User: The target is a globin from Seminavis robusta: MSFNSLFDATSYFETVSEVSESWDLVKNTPNHSEILGTHLFRRMYETAPNDVIWKAYSFSREDVEEKSEKFLVFAKRFTRMLDVAVSMLGPDLDTLQEAMYDLGAMHERYEVMPHHYDLMGEALVYALEHVLEPHHYTPATKKAWKELYAFMAENMMEGASDLW

The starting nanobody, numbered sequentially along its chain, is: QVQLQESGGGLVQAGGSLRLSCAVSGSDFILLEMGWYRQAPGKQREFVASILIPGMIAYRDSVKGRFTISRDNAKNTVYLQMNSLKPEDTAVYYCNAHVLLLGGRPKISSYWGQGTQVTVSS

Expert: All structures and binding effects here are computed predictions, not measurements.

User: The first candidate changes E to V at position 33, in CDR1. E33 touches target M106, hydrogen-bonds to Y110 and salt-bridges R109. Is the predicted binder stronger or weaker?

Expert: Much weaker, with no reliable pose. Valine can make neither polar interaction, which probably explains the loss. The starting design remains the parent sequence.

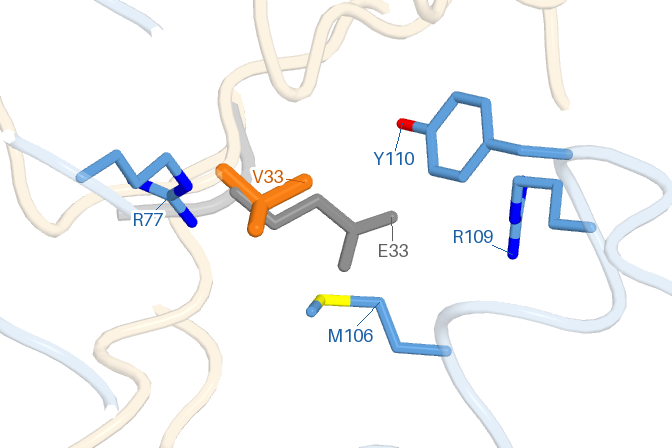
E to V at position 33, with the old side chain gray, the new one orange, and target M106, R109 and Y110 blue. Each close-up shows one of several predicted models, with close polar atoms joined by dashes; the text goes by what most predictions agree on, which may be fewer bonds.

User: Binder R105, in CDR3, has no consistent target contact. How does R to K at position 105 affect the favourability of binding?

Expert: It is essentially unaffected in the prediction, so the parent sequence stays. Lysine also finds no regular partner, and it preserves a long, positive side chain.

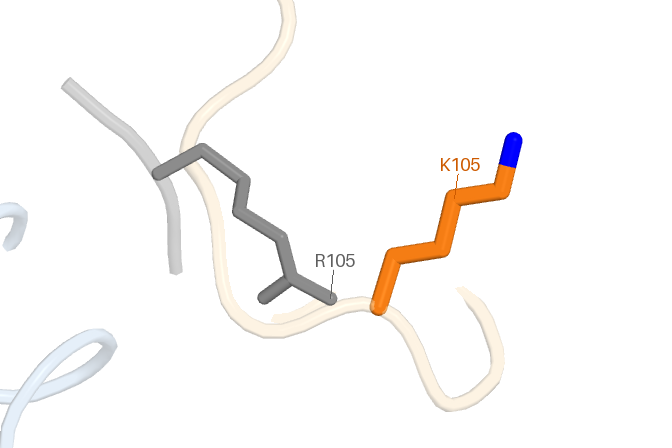
R to K at position 105, with the old binder overlaid on the new pose and no target residue close enough to draw.

User: What does E to K at position 33 do to affinity, replacing the glutamate that meets target M106, R109 and Y110?

Expert: It sharply lowers predicted affinity, and no dependable pose emerges. Lysine may repel target R109, but neutral valine also fails, so losing glutamate's interactions is the likelier shared cause.

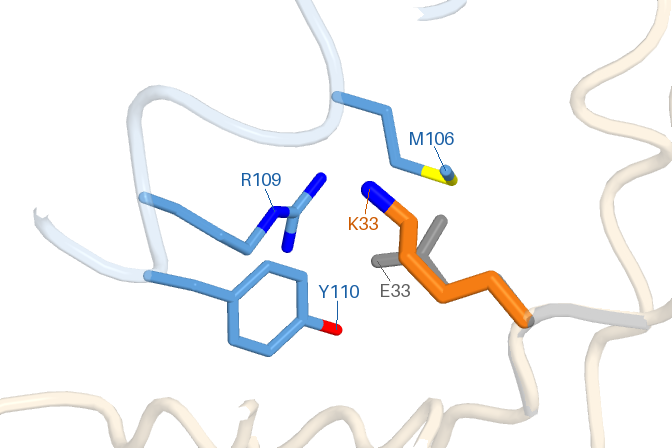
E to K at position 33, overlaid on the earlier pose beside target M106, R109 and Y110.

User: In CDR2, L52 rests against target R77, M106, H107 and Y110. Does L to F at position 52 make a stronger binder or a weaker one?

Expert: A far weaker one is predicted, and it cannot be placed with confidence. The rigid ring may not fit the space that leucine fills.

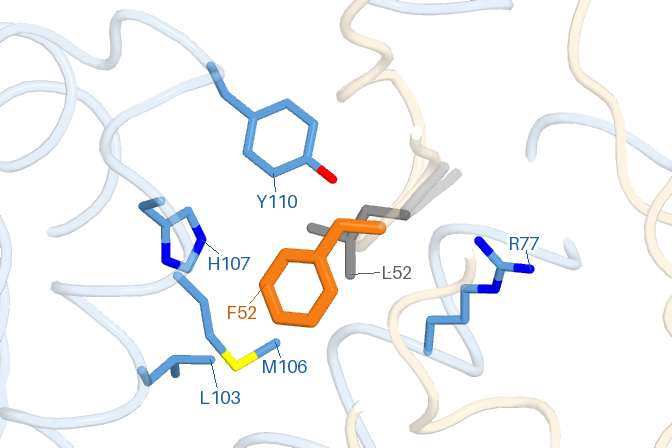
L to F at position 52, among target R77, M106, H107 and Y110.

User: CDR1's I30 touches target V73, K76, R77 and R80, with a backbone hydrogen bond to R77. How does binding respond to I to E at position 30?

Expert: Its computed favourability holds, and the change is not kept. E30 salt-bridges target K76, and binder N73 hydrogen-bonds to target E69. These gains may offset the lost isoleucine contacts and CDR3's lost packing against target V84 and L103.

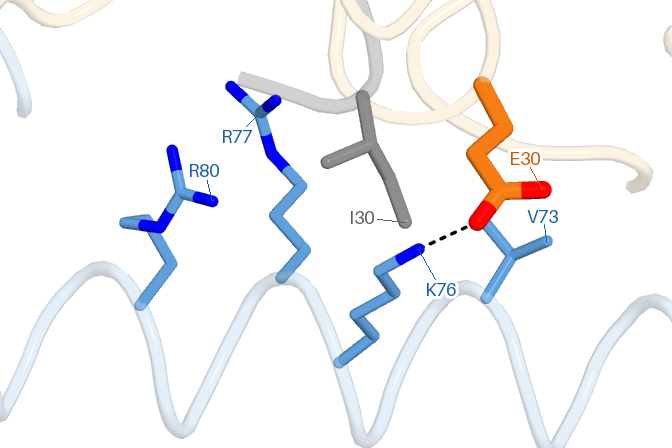
I to E at position 30, with target V73, K76, R77 and R80.

User: D28, also in CDR1, forms a salt bridge with target R80. What does D to R at position 28 do to affinity?

Expert: Nothing meaningful in the prediction, so D28 stays. The nanobody takes a different pose, where R28 touches target A99 and salt-bridges E98 and D102, apparently trading one charge pairing for others.

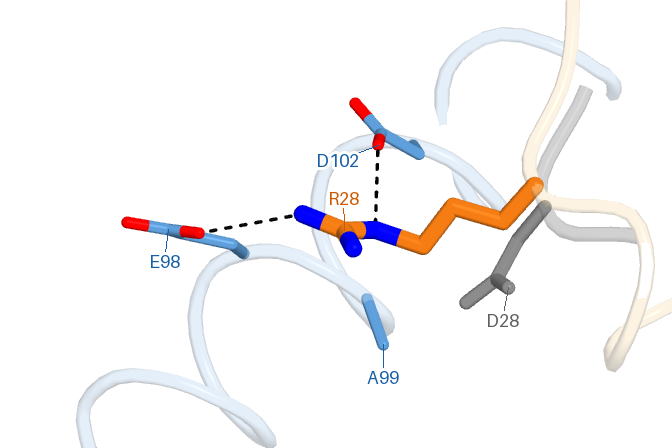
D to R at position 28, with the old binder overlaid on the new pose near target E98, A99 and D102.

User: Is binding stronger or weaker with L to Y at position 52, where leucine contacts target R77, M106, H107 and Y110?

Expert: Weaker, as modelled. Tyrosine keeps those neighbours and adds a backbone hydrogen bond with R77. However, binder S50 loses its bond to target R109, and CDR3 loses packing on target V84 and L103, suggesting that the ring displaces other contacts.

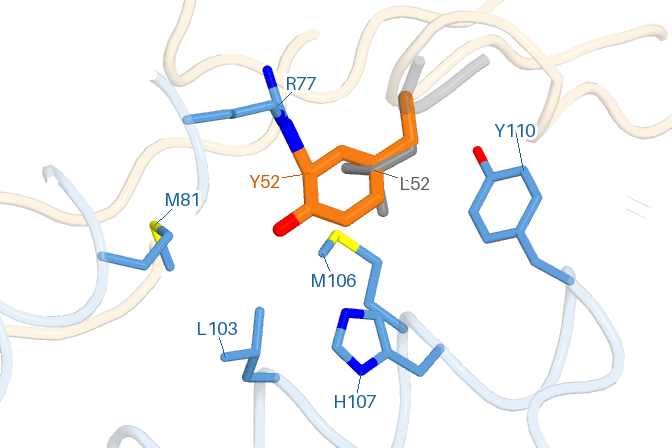
L to Y at position 52, among target R77, M106, H107 and Y110.

User: CDR3's I108 leans on target D102. How does I to T at position 108 affect the favourability of binding?

Expert: It is predicted to stay level, and I108 is retained. Threonine touches target A99 and D102, while binder L52 loses target H107, plausibly an even exchange.

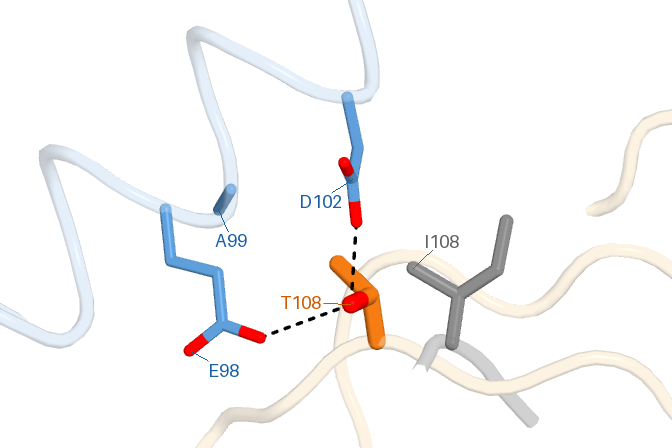
I to T at position 108, beside target E98, A99 and D102.

User: I51, in CDR2, only grazes target Y110. What does I to L at position 51 do to affinity?

Expert: It lowers the computed affinity. Leucine grazes Y110 too, and binder L52 even gains a backbone hydrogen bond with that residue, so the contacts do not explain the decline.

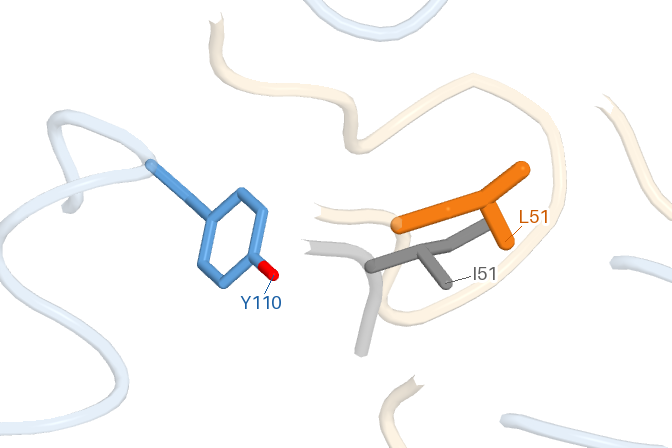
I to L at position 51, near target Y110.

User: Does L to W at position 52 strengthen or weaken binding, given leucine's place among target R77, M106, H107 and Y110?

Expert: It greatly weakens predicted binding, leaving no trustworthy pose. All three aromatic replacements do worse than leucine, which points to limited room here.

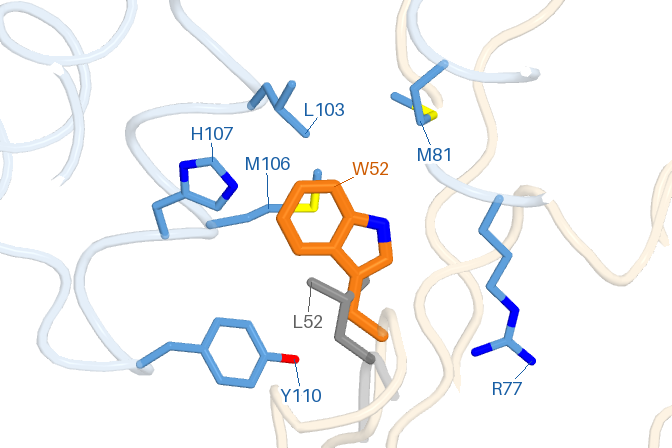
L to W at position 52, with target R77, M81, M106, H107 and Y110.

User: How is binding affected by R to G at position 105, where arginine has no lasting target contact?

Expert: Its computed favourability falls steeply, and the pose is uncertain. No lost contact accounts for this. Since lysine is tolerated, glycine may make CDR3 too flexible or remove a useful positive charge.

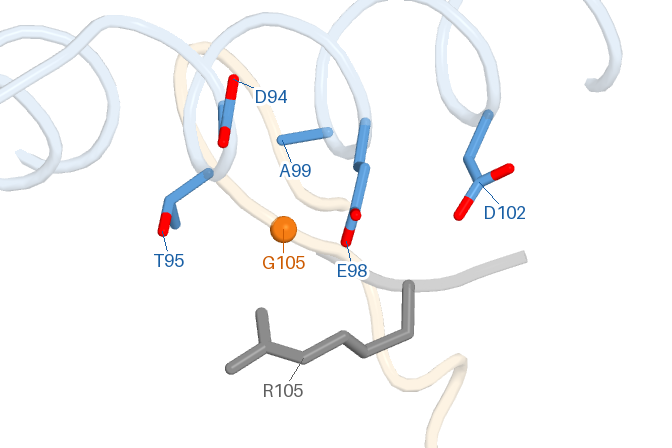
R to G at position 105, overlaid on the earlier pose near target D94, T95, E98 and D102.

User: CDR2's P54 brushes target Y57. What does P to I at position 54 do to affinity?

Expert: It raises predicted affinity, and this candidate becomes the parent sequence. I54 lightly touches target Y57, F59, F74 and H107, and the pose shifts. Binder I30 gains target V84, binder L32 gains target M106, and framework Y37 hydrogen-bonds to target R109. Binder D28 loses its salt bridge, and I30 loses its packing on target K76 and bond with R77. The benefit may come from this resettling once the rigid proline is gone.

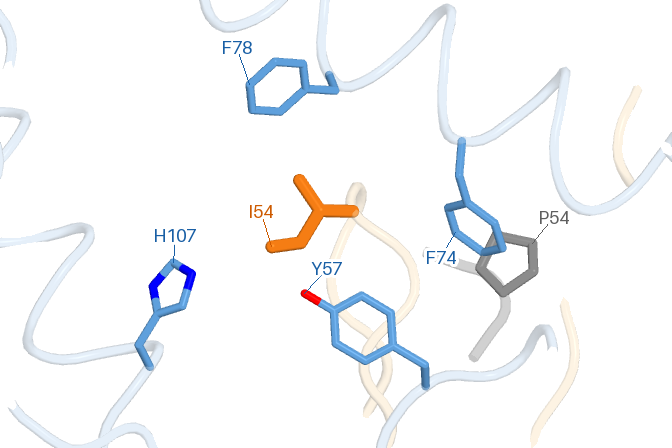
P to I at position 54, with the old binder overlaid on the new pose near target Y57, F74, F78 and H107.

User: Binder G55, next along CDR2, makes backbone hydrogen bonds with target S58. Is G to V at position 55 stronger or weaker than the new parent sequence?

Expert: Far weaker, by prediction. Valine meets target Y57 and K70 in a shifted pose, the S58 bonds disappear, and CDR1's contacts rearrange. Glycine probably permits a backbone shape that branched valine resists.

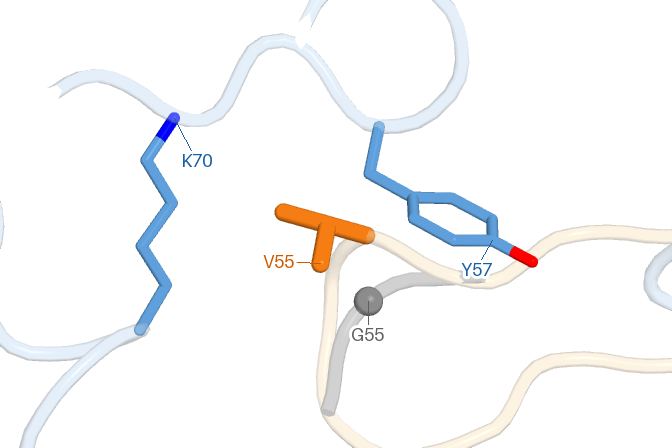
G to V at position 55, with the old binder overlaid on the new pose beside target Y57 and K70.

User: Binder S109, in CDR3, has no stable partner on the target. How does S to E at position 109 affect the favourability of binding?

Expert: It goes up in the prediction, and the change joins I54 in the parent sequence. Glutamate has no stable partner either, so the contacts leave this gain unexplained.

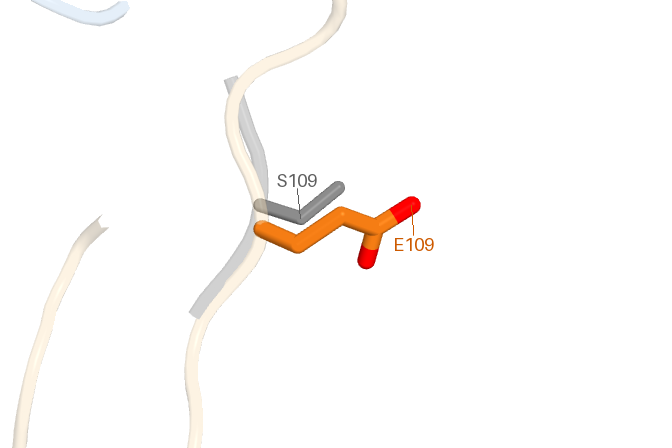
S to E at position 109, with no target residue near enough to show.

User: CDR3's L100 now lies against target M88. What does L to A at position 100 do to affinity?

Expert: Expected affinity drops a long way, with no convincing pose. Alanine is probably too short to cover this hydrophobic patch.

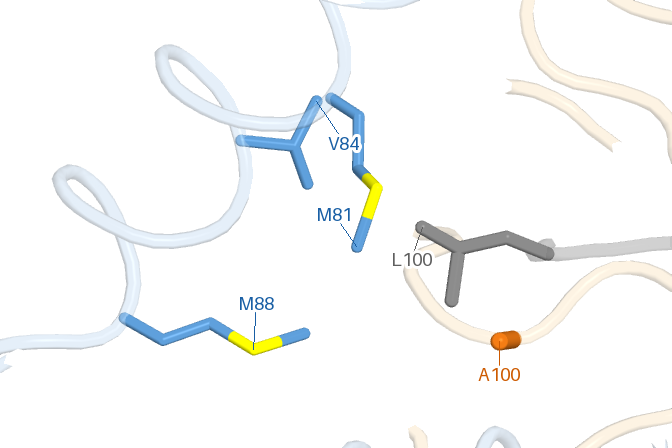
L to A at position 100, facing target M81, V84 and M88.

User: Binder I53, in CDR2, sits against target R77. Does I to F at position 53 give a stronger binder or a weaker one?

Expert: A stronger one is predicted, and the change is carried forward. F53 keeps R77, adds a backbone hydrogen bond with it and reaches target M81. Binder L100 also gains M81, while binder L32 loses it. The larger ring seems to fill hydrophobic space that isoleucine leaves open.

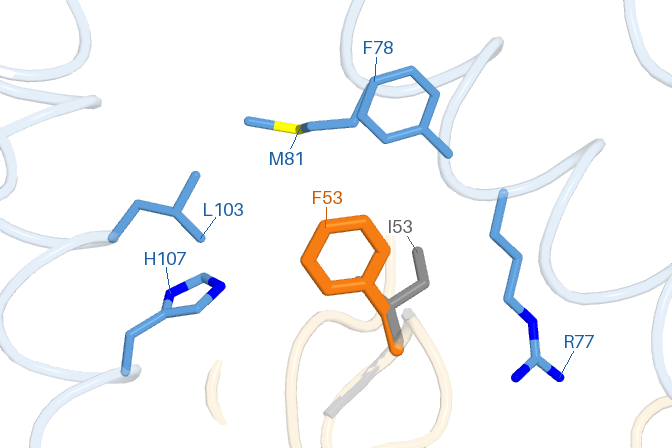
I to F at position 53, among target R77, F78, M81, L103 and H107.

User: CDR2's M56 nestles among target I53, Y57, Y110 and V112. How does M to Y at position 56 affect binding?

Expert: Its modelled favourability falls sharply, so M56 stays. Tyrosine keeps target Y110 and V112 and pairs backbones with A56, but loses I53 and Y57. Despite some new packing elsewhere, binder E33 loses its salt bridge and binder G55 its backbone pairing with target S58. Flexible methionine probably fits without disturbing those anchors.

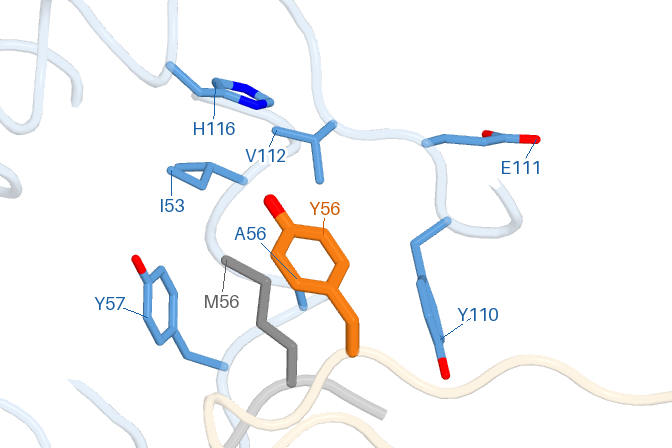
M to Y at position 56, with target I53, A56, Y57, Y110 and V112.

User: Which design is best overall?

Expert: The one combining F53, I54 and E109, predicted to bind far better than the start and with a confidently modelled interface: QVQLQESGGGLVQAGGSLRLSCAVSGSDFILLEMGWYRQAPGKQREFVASILFIGMIAYRDSVKGRFTISRDNAKNTVYLQMNSLKPEDTAVYYCNAHVLLLGGRPKIESYWGQGTQVTVSS

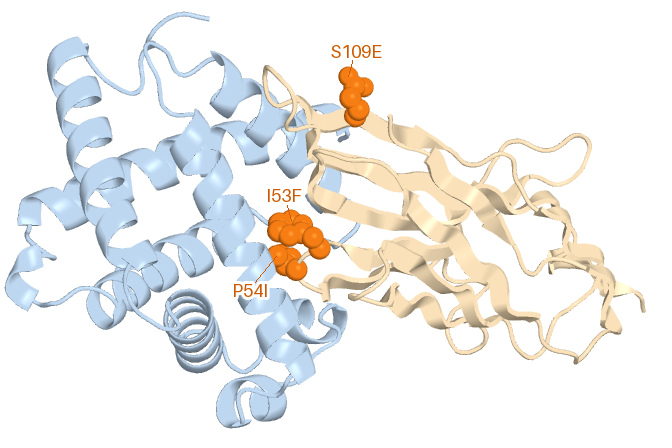
The whole final complex, with the target pale blue, the binder pale orange and the changed side chains as orange spheres.

User: What does this target want from a binder?

Expert: The predictions favour a polar anchor on target R109 and Y110, supplied by binder E33 with hydrogen bonds from Y37 and S50. In CDR2, they favour leucine at 52, an aromatic ring at 53, isoleucine at 51 and 54, glycine at 55 for backbone pairing, and flexible methionine at 56.

In CDR3, they favour a sizeable hydrophobic side chain at 100, against target M81, V84 and M88, and glutamate at 109 for unclear reasons. A long, positive side chain suits position 105, where arginine salt-bridges target E98 in the final model. Binder positions 28, 30 and 108 tolerate the changes tried, at least in the starting design.

The predictions argue against losing the acid at 33, putting rings at 52 or 56, adding bulk at 55, and trimming the side chains at 100 or 105.